The target was a bacterial putative N-acetylmannosamine-6-phosphate 2-epimerase.

Target sequence: MPLDFKALDNGLIVSCQPVKGGAMDKAEMVVGFALAAIDGGAGALRIESAEYVAAVRAATDKTIIGLVKRDLDDTPVRITPWLEDVDALAKAGADIIAYDATQRVRPASTKAIIERIHSHGRAAMADCSVIADAEQALAEGADVVGSTLAGYTGPVEPTEPDFALMTAMRKLTPHVVAEGNVRTPAQAQQALASGASMVVVGSAITRPEYVTSWFKAALDETIAKAGA

Starting minibinder sequence: SDPDLSGMSEDEQIFYYRKASWKALSQARKLIKKGGPGVSSSDRARFAELSDEYNAIEDSPDKPALAEAQDLLAALRALRDKLAADYAARQ

This is the structural model for those sequences.
Amino acid sequence: MPLDFKALDNGLIVSCQPVKGGAMDKAEMVVGFALAAIDGGAGALRIESAEYVAAVRAATDKTIIGLVKRDLDDTPVRITPWLEDVDALAKAGADIIAYDATQRVRPASTKAIIERIHSHGRAAMADCSVIADAEQALAEGADVVGSTLAGYTGPVEPTEPDFALMTAMRKLTPHVVAEGNVRTPAQAQQALASGASMVVVGSAITRPEYVTSWFKAALDETIAKAGA
Amino acid sequence: SDPDLSGMSEDEQIFYYRKASWKALSQARKLIKKGGPGVSSSDRARFAELSDEYNAIEDSPDKPALAEAQDLLAALRALRDKLAADYAARQ
Repeated sequence: MPLDFKALDNGLIVSCQPVKGGAMDKAEMVVGFALAAIDGGAGALRIESAEYVAAVRAATDKTIIGLVKRDLDDTPVRITPWLEDVDALAKAGADIIAYDATQRVRPASTKAIIERIHSHGRAAMADCSVIADAEQALAEGADVVGSTLAGYTGPVEPTEPDFALMTAMRKLTPHVVAEGNVRTPAQAQQALASGASMVVVGSAITRPEYVTSWFKAALDETIAKAGA
Repeated sequence: SDPDLSGMSEDEQIFYYRKASWKALSQARKLIKKGGPGVSSSDRARFAELSDEYNAIEDSPDKPALAEAQDLLAALRALRDKLAADYAARQ
């Protein structure tokens, strides 16, 4: 079925990816987060693993962006690296399948990944680091481009969304997803103002371990300053 | 050595061999880089040939035959092992 991107325009996507091995890394917890996000107004969900996609699909008809994360020894590419991952996500009920669109050595080519996604009648979301990734992905037939990997292909992890990448991507396509370090409502507003057509929020909603640590660090800093 | 694959479906066995081939190809690539000018032109050519064979399998909509996947893995491991031995001998 063709995806109606107009229905997703200016919408919130909630990424429900628990800390691996953590207390919330269970299907029922992921479903709970997904349903709570929908109650709060999310128009779509981003879900990792075929198991968790299937569990969320069983609980809601909302649009699901599916991915598989693998840690490969010989490349930093980890988002949906195998054609078998695409097959499993499609079978589990993902409407959109996200993949690493960067220009890095990988076990299956980005073109082969896109072709496999389309063979299941699903939309391809290219998770990009730089504008050249989006250009190549769109030339290969990707349906959506996202800022997901902005700053993650360099030596220092980013702490803020890459608004400039969103603006650059919008010149190429109307289907731009802001993802990565969107931690506040103000940053979500800025993402739309920068050209994103959809905004993903993950950790700030669905990783309470991380949000707890942000509050703890702020309190520790204040206490240390008071004792100085 | 490889694990006992007899309990897996043919598709699962093929996927195992493709994953193992990626690892062996990657190990060979690292050894070629590490060996630099010490790596023979014939080993570089063999690596390019096996890399092309791997990519043809991975870019195909059709899965390989089980024997084809096994043979590629064996060839990649043979090259990796030769490169490792040659590097060690030069140290």

All structures and outcomes here were computed predictions, not measurements of structure or affinity.

## Round 1: F15Y

F15Y ranked far worse than the starting design. In the binder's first helix, F15 had rested against target W82 and E84. Tyrosine added only a hydroxyl, yet the variant could not be placed reliably on the target. The site may have been poorly suited to a polar ring tip, although there were no dependable new contacts to confirm this.

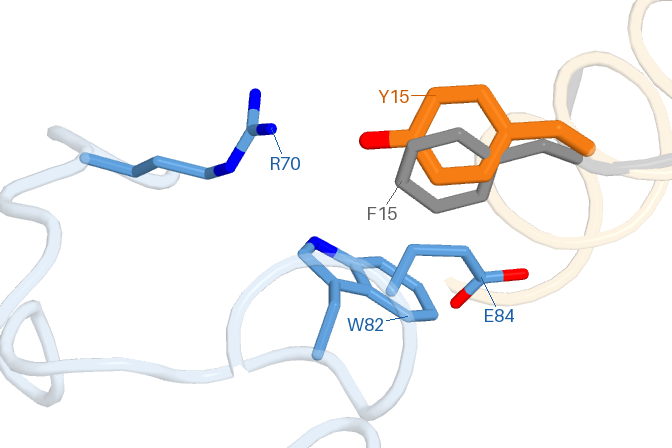
F15Y overlaid on the earlier pose near target R70, W82 and E84, with the old side chain gray, the new one orange and target residues blue. Each close-up shows one of several predicted models, with close polar atoms joined by dashes; only those that persist from model to model count as bonds in the text.

## Round 2: K30Y

Predicted binding was reduced by K30Y. Binder K30, further along helix 1, had formed a salt bridge with target D74, which a neutral tyrosine could not reproduce. Loss of that attraction was a plausible cause, but the variant's binding geometry was uncertain. The starting design remained the current lead.

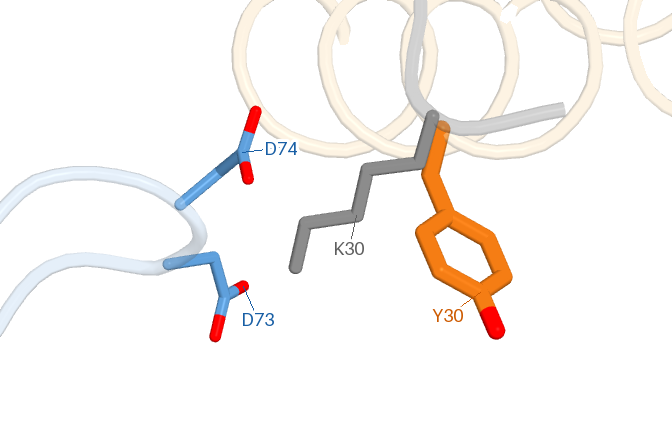
K30Y beside target D73 and D74.

## Round 3: R18K

R18K ranked far better and became the current lead. Both arginine and lysine formed a salt bridge from helix 1 to target E84, so the differences lay elsewhere. Binder F15 gained contact with target R70, and binder E58 settled against target W82 while approaching the like-charged E84. Binder Y54 lost its hydrogen bond to the target P107 backbone. The smaller lysine may have let neighboring residues sit closer, although these mixed changes did not fully explain so large a gain.

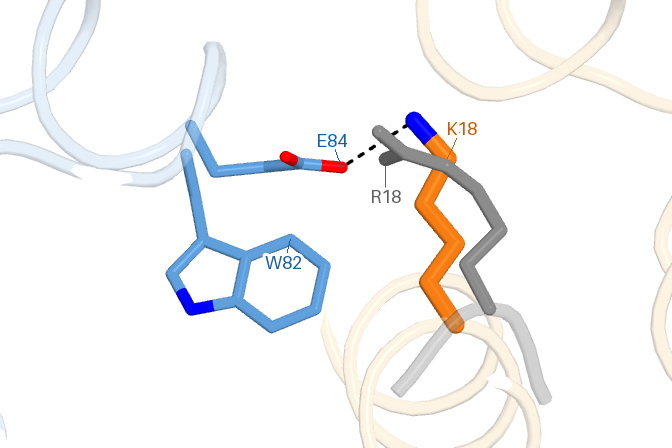
R18K with target W82 and E84.

## Round 4: R29K

R29K left predicted binding essentially unchanged and was not retained. Binder R29 in helix 1 had formed a salt bridge with target D74, whereas lysine only grazed target V105. That particular charge pair apparently contributed little.

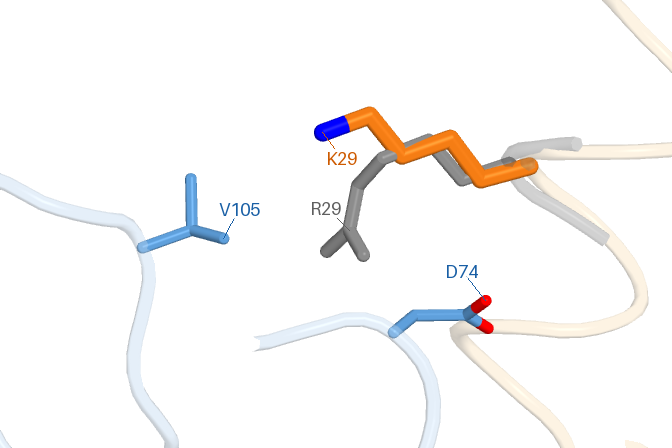
R29K near target D74 and V105.

## Round 5: N55Q

N55Q was computed to be favorable and joined R18K in the current lead. In helix 2, asparagine had made no consistent target contact, but glutamine formed a hydrogen bond to the backbone of target P107. Its extra methylene probably supplied the necessary reach. Hydrogen bonds also appeared between binder E58 and target W82, and between the binder P61 backbone and target R116.

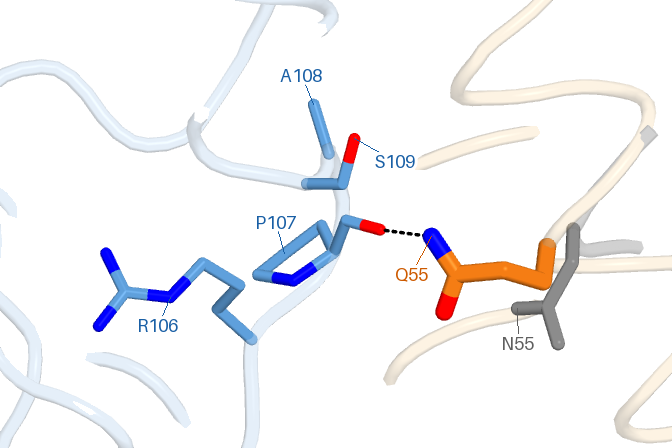
N55Q alongside target R106, P107, A108 and S109.

## Round 6: D59Q

D59Q sharply reduced predicted binding. Binder D59 in helix 2 had hydrogen-bonded to both the backbone and side chain of target S109, while fitting against S109 and A112. Glutamine kept only a marginal contact with A112, and the hydrogen bonds from binder Q55 and E58 also disappeared. A short carboxylate seemed to match this loop's donors better than a longer, neutral amide.

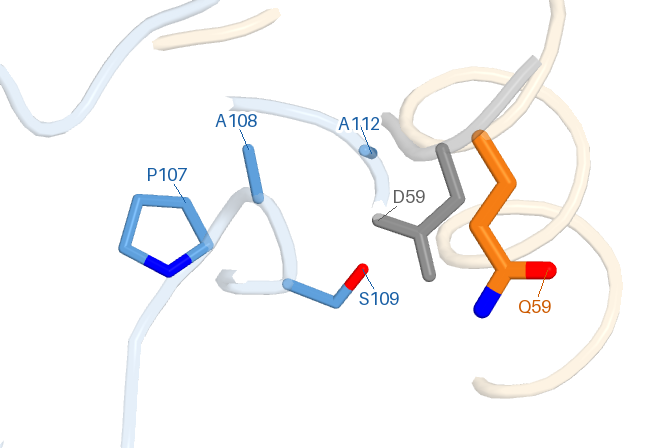
D59Q with target P107, A108, S109 and A112.

## Round 7: F15A

F15A ranked far worse than the current lead. Phenylalanine had lain against target W82 and E84, whereas alanine made no lasting contact. The hydrogen bonds from binder E58 and P61 were lost too. A methyl group was probably too small to cover the surface that the ring had occupied.

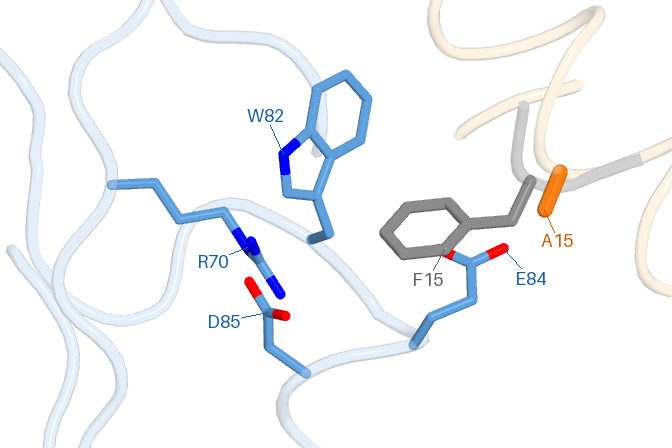
F15A near target R70, W82, E84 and D85.

## Round 8: F15Q

F15Q was computed to be unfavorable. Glutamine gave up the ring's contact with target W82 and merely brushed E84. The salt bridge to target E84 passed from binder K18 to K19, and binder E58 and P61 again lost their hydrogen bonds. The penalty was smaller than for alanine, but a flexible polar side chain appeared unable to replace aromatic packing.

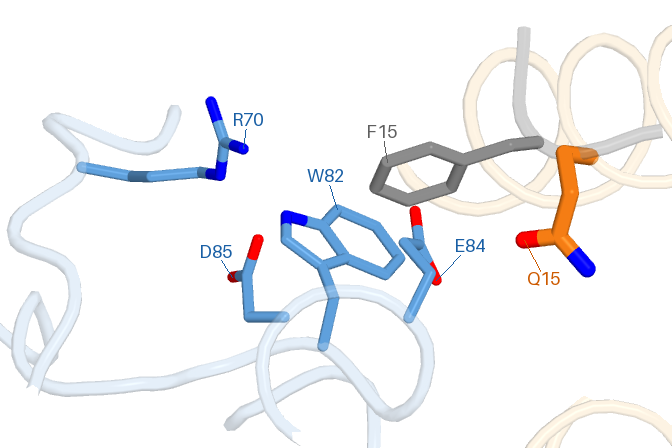
F15Q beside target R70, W82, E84 and D85.

## Round 9: F15Y

F15Y, now made in the design carrying R18K+N55Q, again ranked far worse. Tyrosine preserved the packing against target W82 and E84 and added a hydrogen bond to target D85, while binder K19 was no longer close to the positive target R70. However, binder E58 and P61 lost their hydrogen bonds. Accommodating the hydroxyl may have shifted the binder, since the local contacts alone did not explain the decline.

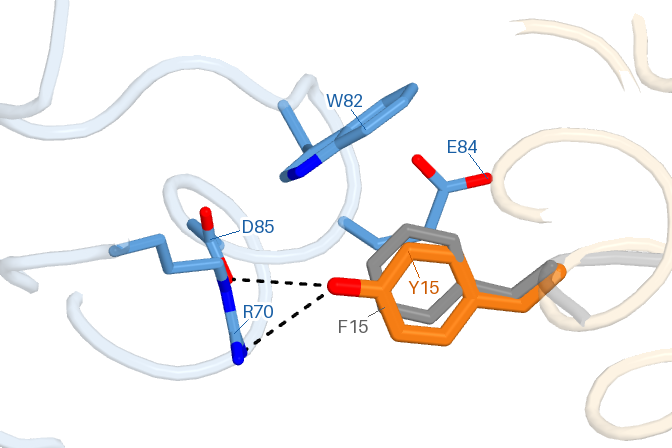
F15Y with target R70, W82, E84 and D85.

## Round 10: F15A+W22A+S26A

F15A+W22A+S26A was computed to be strongly unfavorable, and no reliable bound arrangement emerged. Besides F15, it removed binder W22, which had nestled among target T75, W82, R106 and P107, and binder S26, which had touched target D73 and D74. Both had also hydrogen-bonded to the D73 backbone. Stripping this face of helix 1 probably removed too much packing surface, although the individual contributions could not be separated.

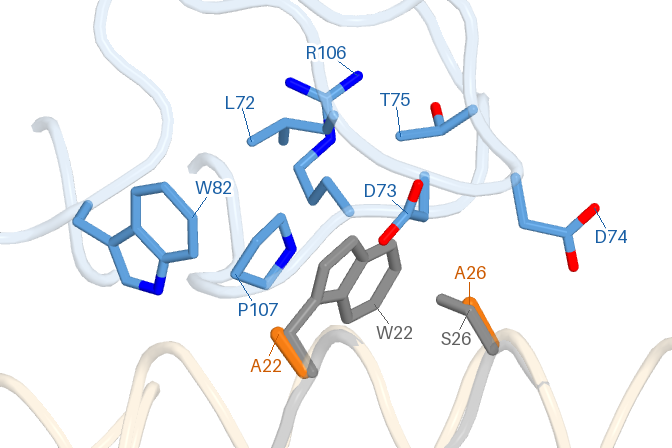
W22A+S26A overlaid on the earlier pose, with target L72, D73, D74, T75, W82, R106 and P107.

## Round 11: F15A+K19Q+K23R

Predicted binding was greatly reduced by F15A+K19Q+K23R, all in helix 1. Binder A15 again lost the ring's contacts. Q19 stayed against target W82 without the lysine's charge near target R70, and R23, like K23, only skimmed target D73. F15A alone had caused a similar decline, so it probably sufficed here; any relief of charge repulsion did not compensate.

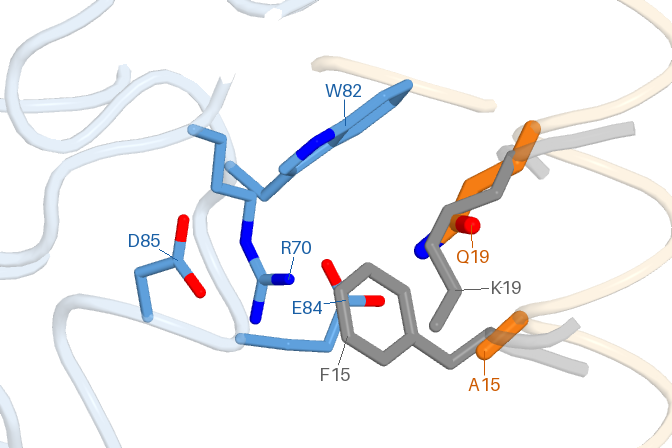
F15A+K19Q near target R70, W82, E84 and D85.

## Round 12: Q55M

Q55M ranked worse. Methionine could not donate glutamine's hydrogen bond to the target P107 backbone and made only glancing contact with P107 and S109. Binder Y54 bonded to that backbone instead, and K30 replaced R29 as the partner of target D74, but binder E58 lost its bond to target W82 and its packing against P107. Position 55 seemed to benefit from a polar tip as well as length.

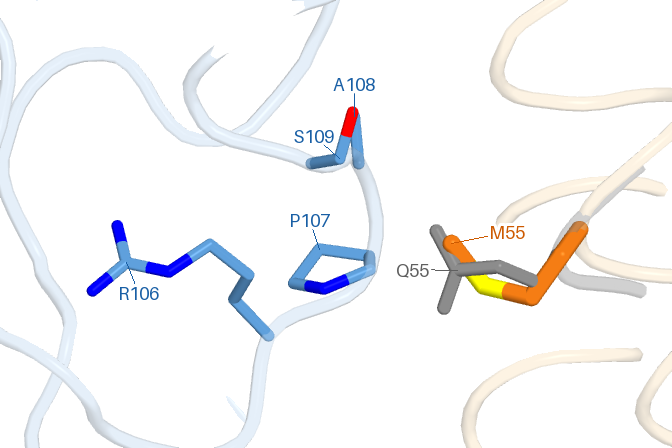
Q55M alongside target R106, P107, A108 and S109.

## Round 13: K30D+Q55F+D59Q

K30D+Q55F+D59Q ranked far worse. Binder D30 lost the lysine's contact with target D74, possibly through charge repulsion. F55 and Q59 made only faint contacts with the target R106–S109 loop, where their predecessors had formed hydrogen bonds. New bonds from binder S26 to target D74 and binder Y54 to target P107 did not offset the losses. D59Q had been strongly unfavorable alone, leaving the cost of the other edits unresolved.

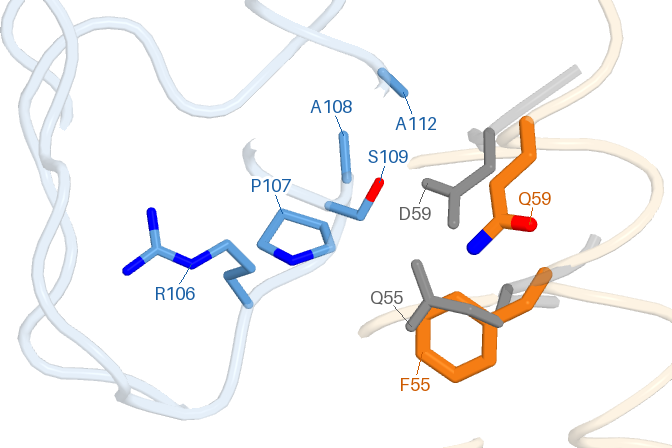
Q55F+D59Q with target R106, P107, A108, S109 and A112.

## Round 14: P61E

P61E was computed to be unfavorable, so the current lead still carried only R18K+N55Q. This binder loop position kept its backbone hydrogen bond to target R116, and the contacts did not explain the result. Proline's rigidity may have helped hold the loop in shape.

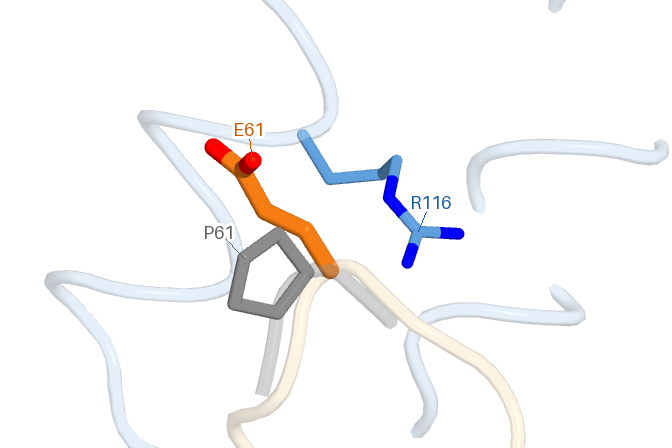
P61E beside target R116.

## Round 15: W22F+L31K+E58M

W22F+L31K+E58M improved predicted binding, and all three edits entered the current lead. Binder F22 lost tryptophan's hydrogen bond to target D73 but kept its packing partners and added target D74 and V105. Position 31 made no persistent target contact before or after. In helix 2, M58 removed a negative charge near target E84, but surrendered the hydrogen bond to W82 and only lightly touched W82, L83, P107 and A108.

Binder Y54 replaced Q55 in bonding to the target P107 backbone, and binder R29 and K30 disengaged from target D74. A better ring fit and reduced repulsion were both plausible explanations, but no edit was tested alone.

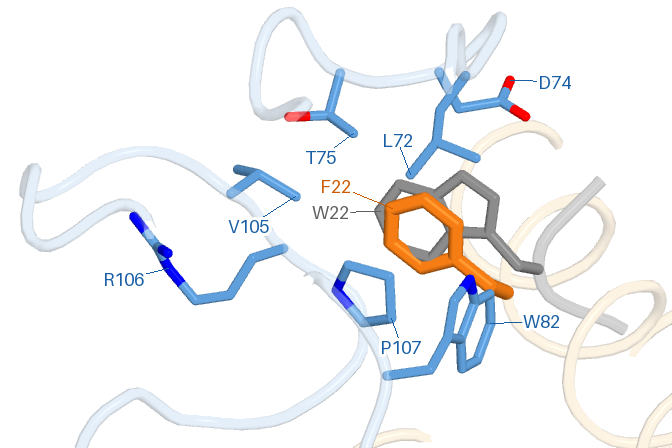
W22F among target L72, D74, T75, W82, V105, R106 and P107.

## Round 16: Y54R

Y54R ranked worse. Arginine preserved the hydrogen bond from helix 2 to the target P107 backbone but lost tyrosine's packing against that proline. Binder Q55 regained its own bond to P107 and M58 settled against target W82, without making up the difference. The aromatic ring's contact with proline therefore appeared to matter beyond the hydrogen bond.

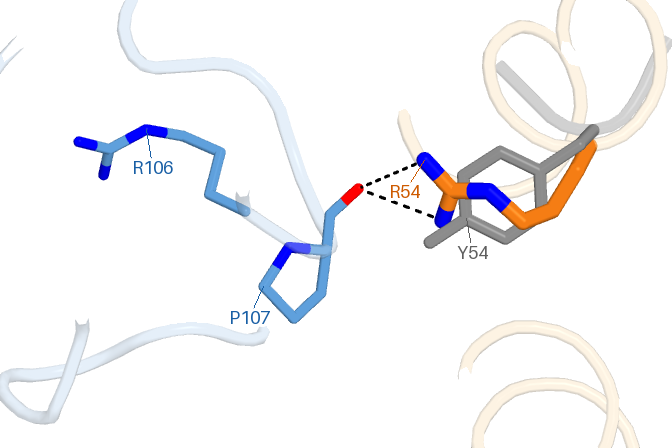
Y54R near target R106 and P107.

## Round 17: M58V

Predicted binding improved with M58V, which was carried into the current lead. Where methionine had made only loose contacts, valine fitted against target W82 and A108. Binder K18 also gained packing against W82, and Q55 recovered its hydrogen bond to the target P107 backbone. The compact, branched side chain probably suited this nonpolar patch and allowed both helices to seat more closely.

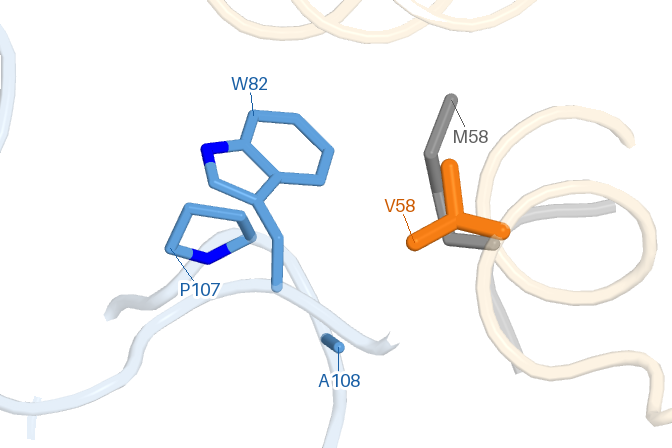
M58V with target W82, P107 and A108.

## Round 18: R29K

R29K ranked about the same as the current lead and was not kept. Both arginine and lysine made only slight contact with target V105. As in round 4, this peripheral binder position seemed indifferent to the choice between the two basic residues.

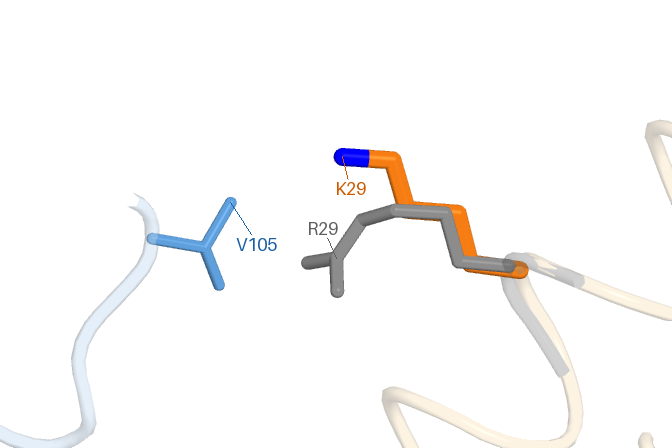
R29K beside target V105.

## Final design and target preferences

The best design came from round 17 and ranked far better than the start. It carried R18K+W22F+L31K+N55Q+E58V, and its interface was predicted with confidence.

Final sequence: SDPDLSGMSEDEQIFYYKKASFKALSQARKKIKKGGPGVSSSDRARFAELSDEYQAIVDSPDKPALAEAQDLLAALRALRDKLAADYAARQ

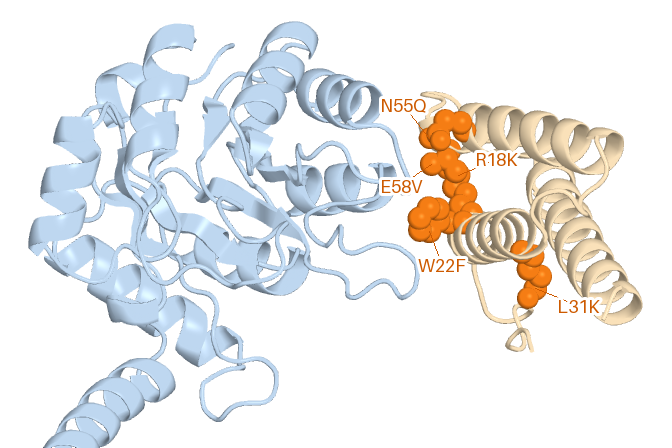
The final complex, with the target pale blue, the binder pale orange and side chains that differ from the start as orange spheres.

The predictions favored a binder that surrounded target W82 and P107 with well-fitted nonpolar groups. On binder helix 1, this meant phenylalanine at 15, an aromatic ring at 22 (phenylalanine in the best design), and lysine rather than arginine at 18 to pair with target E84. Binder K19 and S26 added packing against target W82 and D74, respectively. On helix 2, the preferred residues were tyrosine at 54 against target P107, glutamine at 55 to reach that proline's backbone, compact valine at 58 against target W82 and A108, and aspartate at 59 to hydrogen-bond with target S109.

The predictions disfavored smaller or more polar replacements for binder F15, even tyrosine, as well as glutamine at 59, methionine at 55, arginine at 54, tyrosine at 30 and glutamate in place of P61. Salt bridges to target D74 appeared dispensable in the later designs, whereas close packing around target W82 and hydrogen bonds to its P107–S109 loop remained central to predicted binding.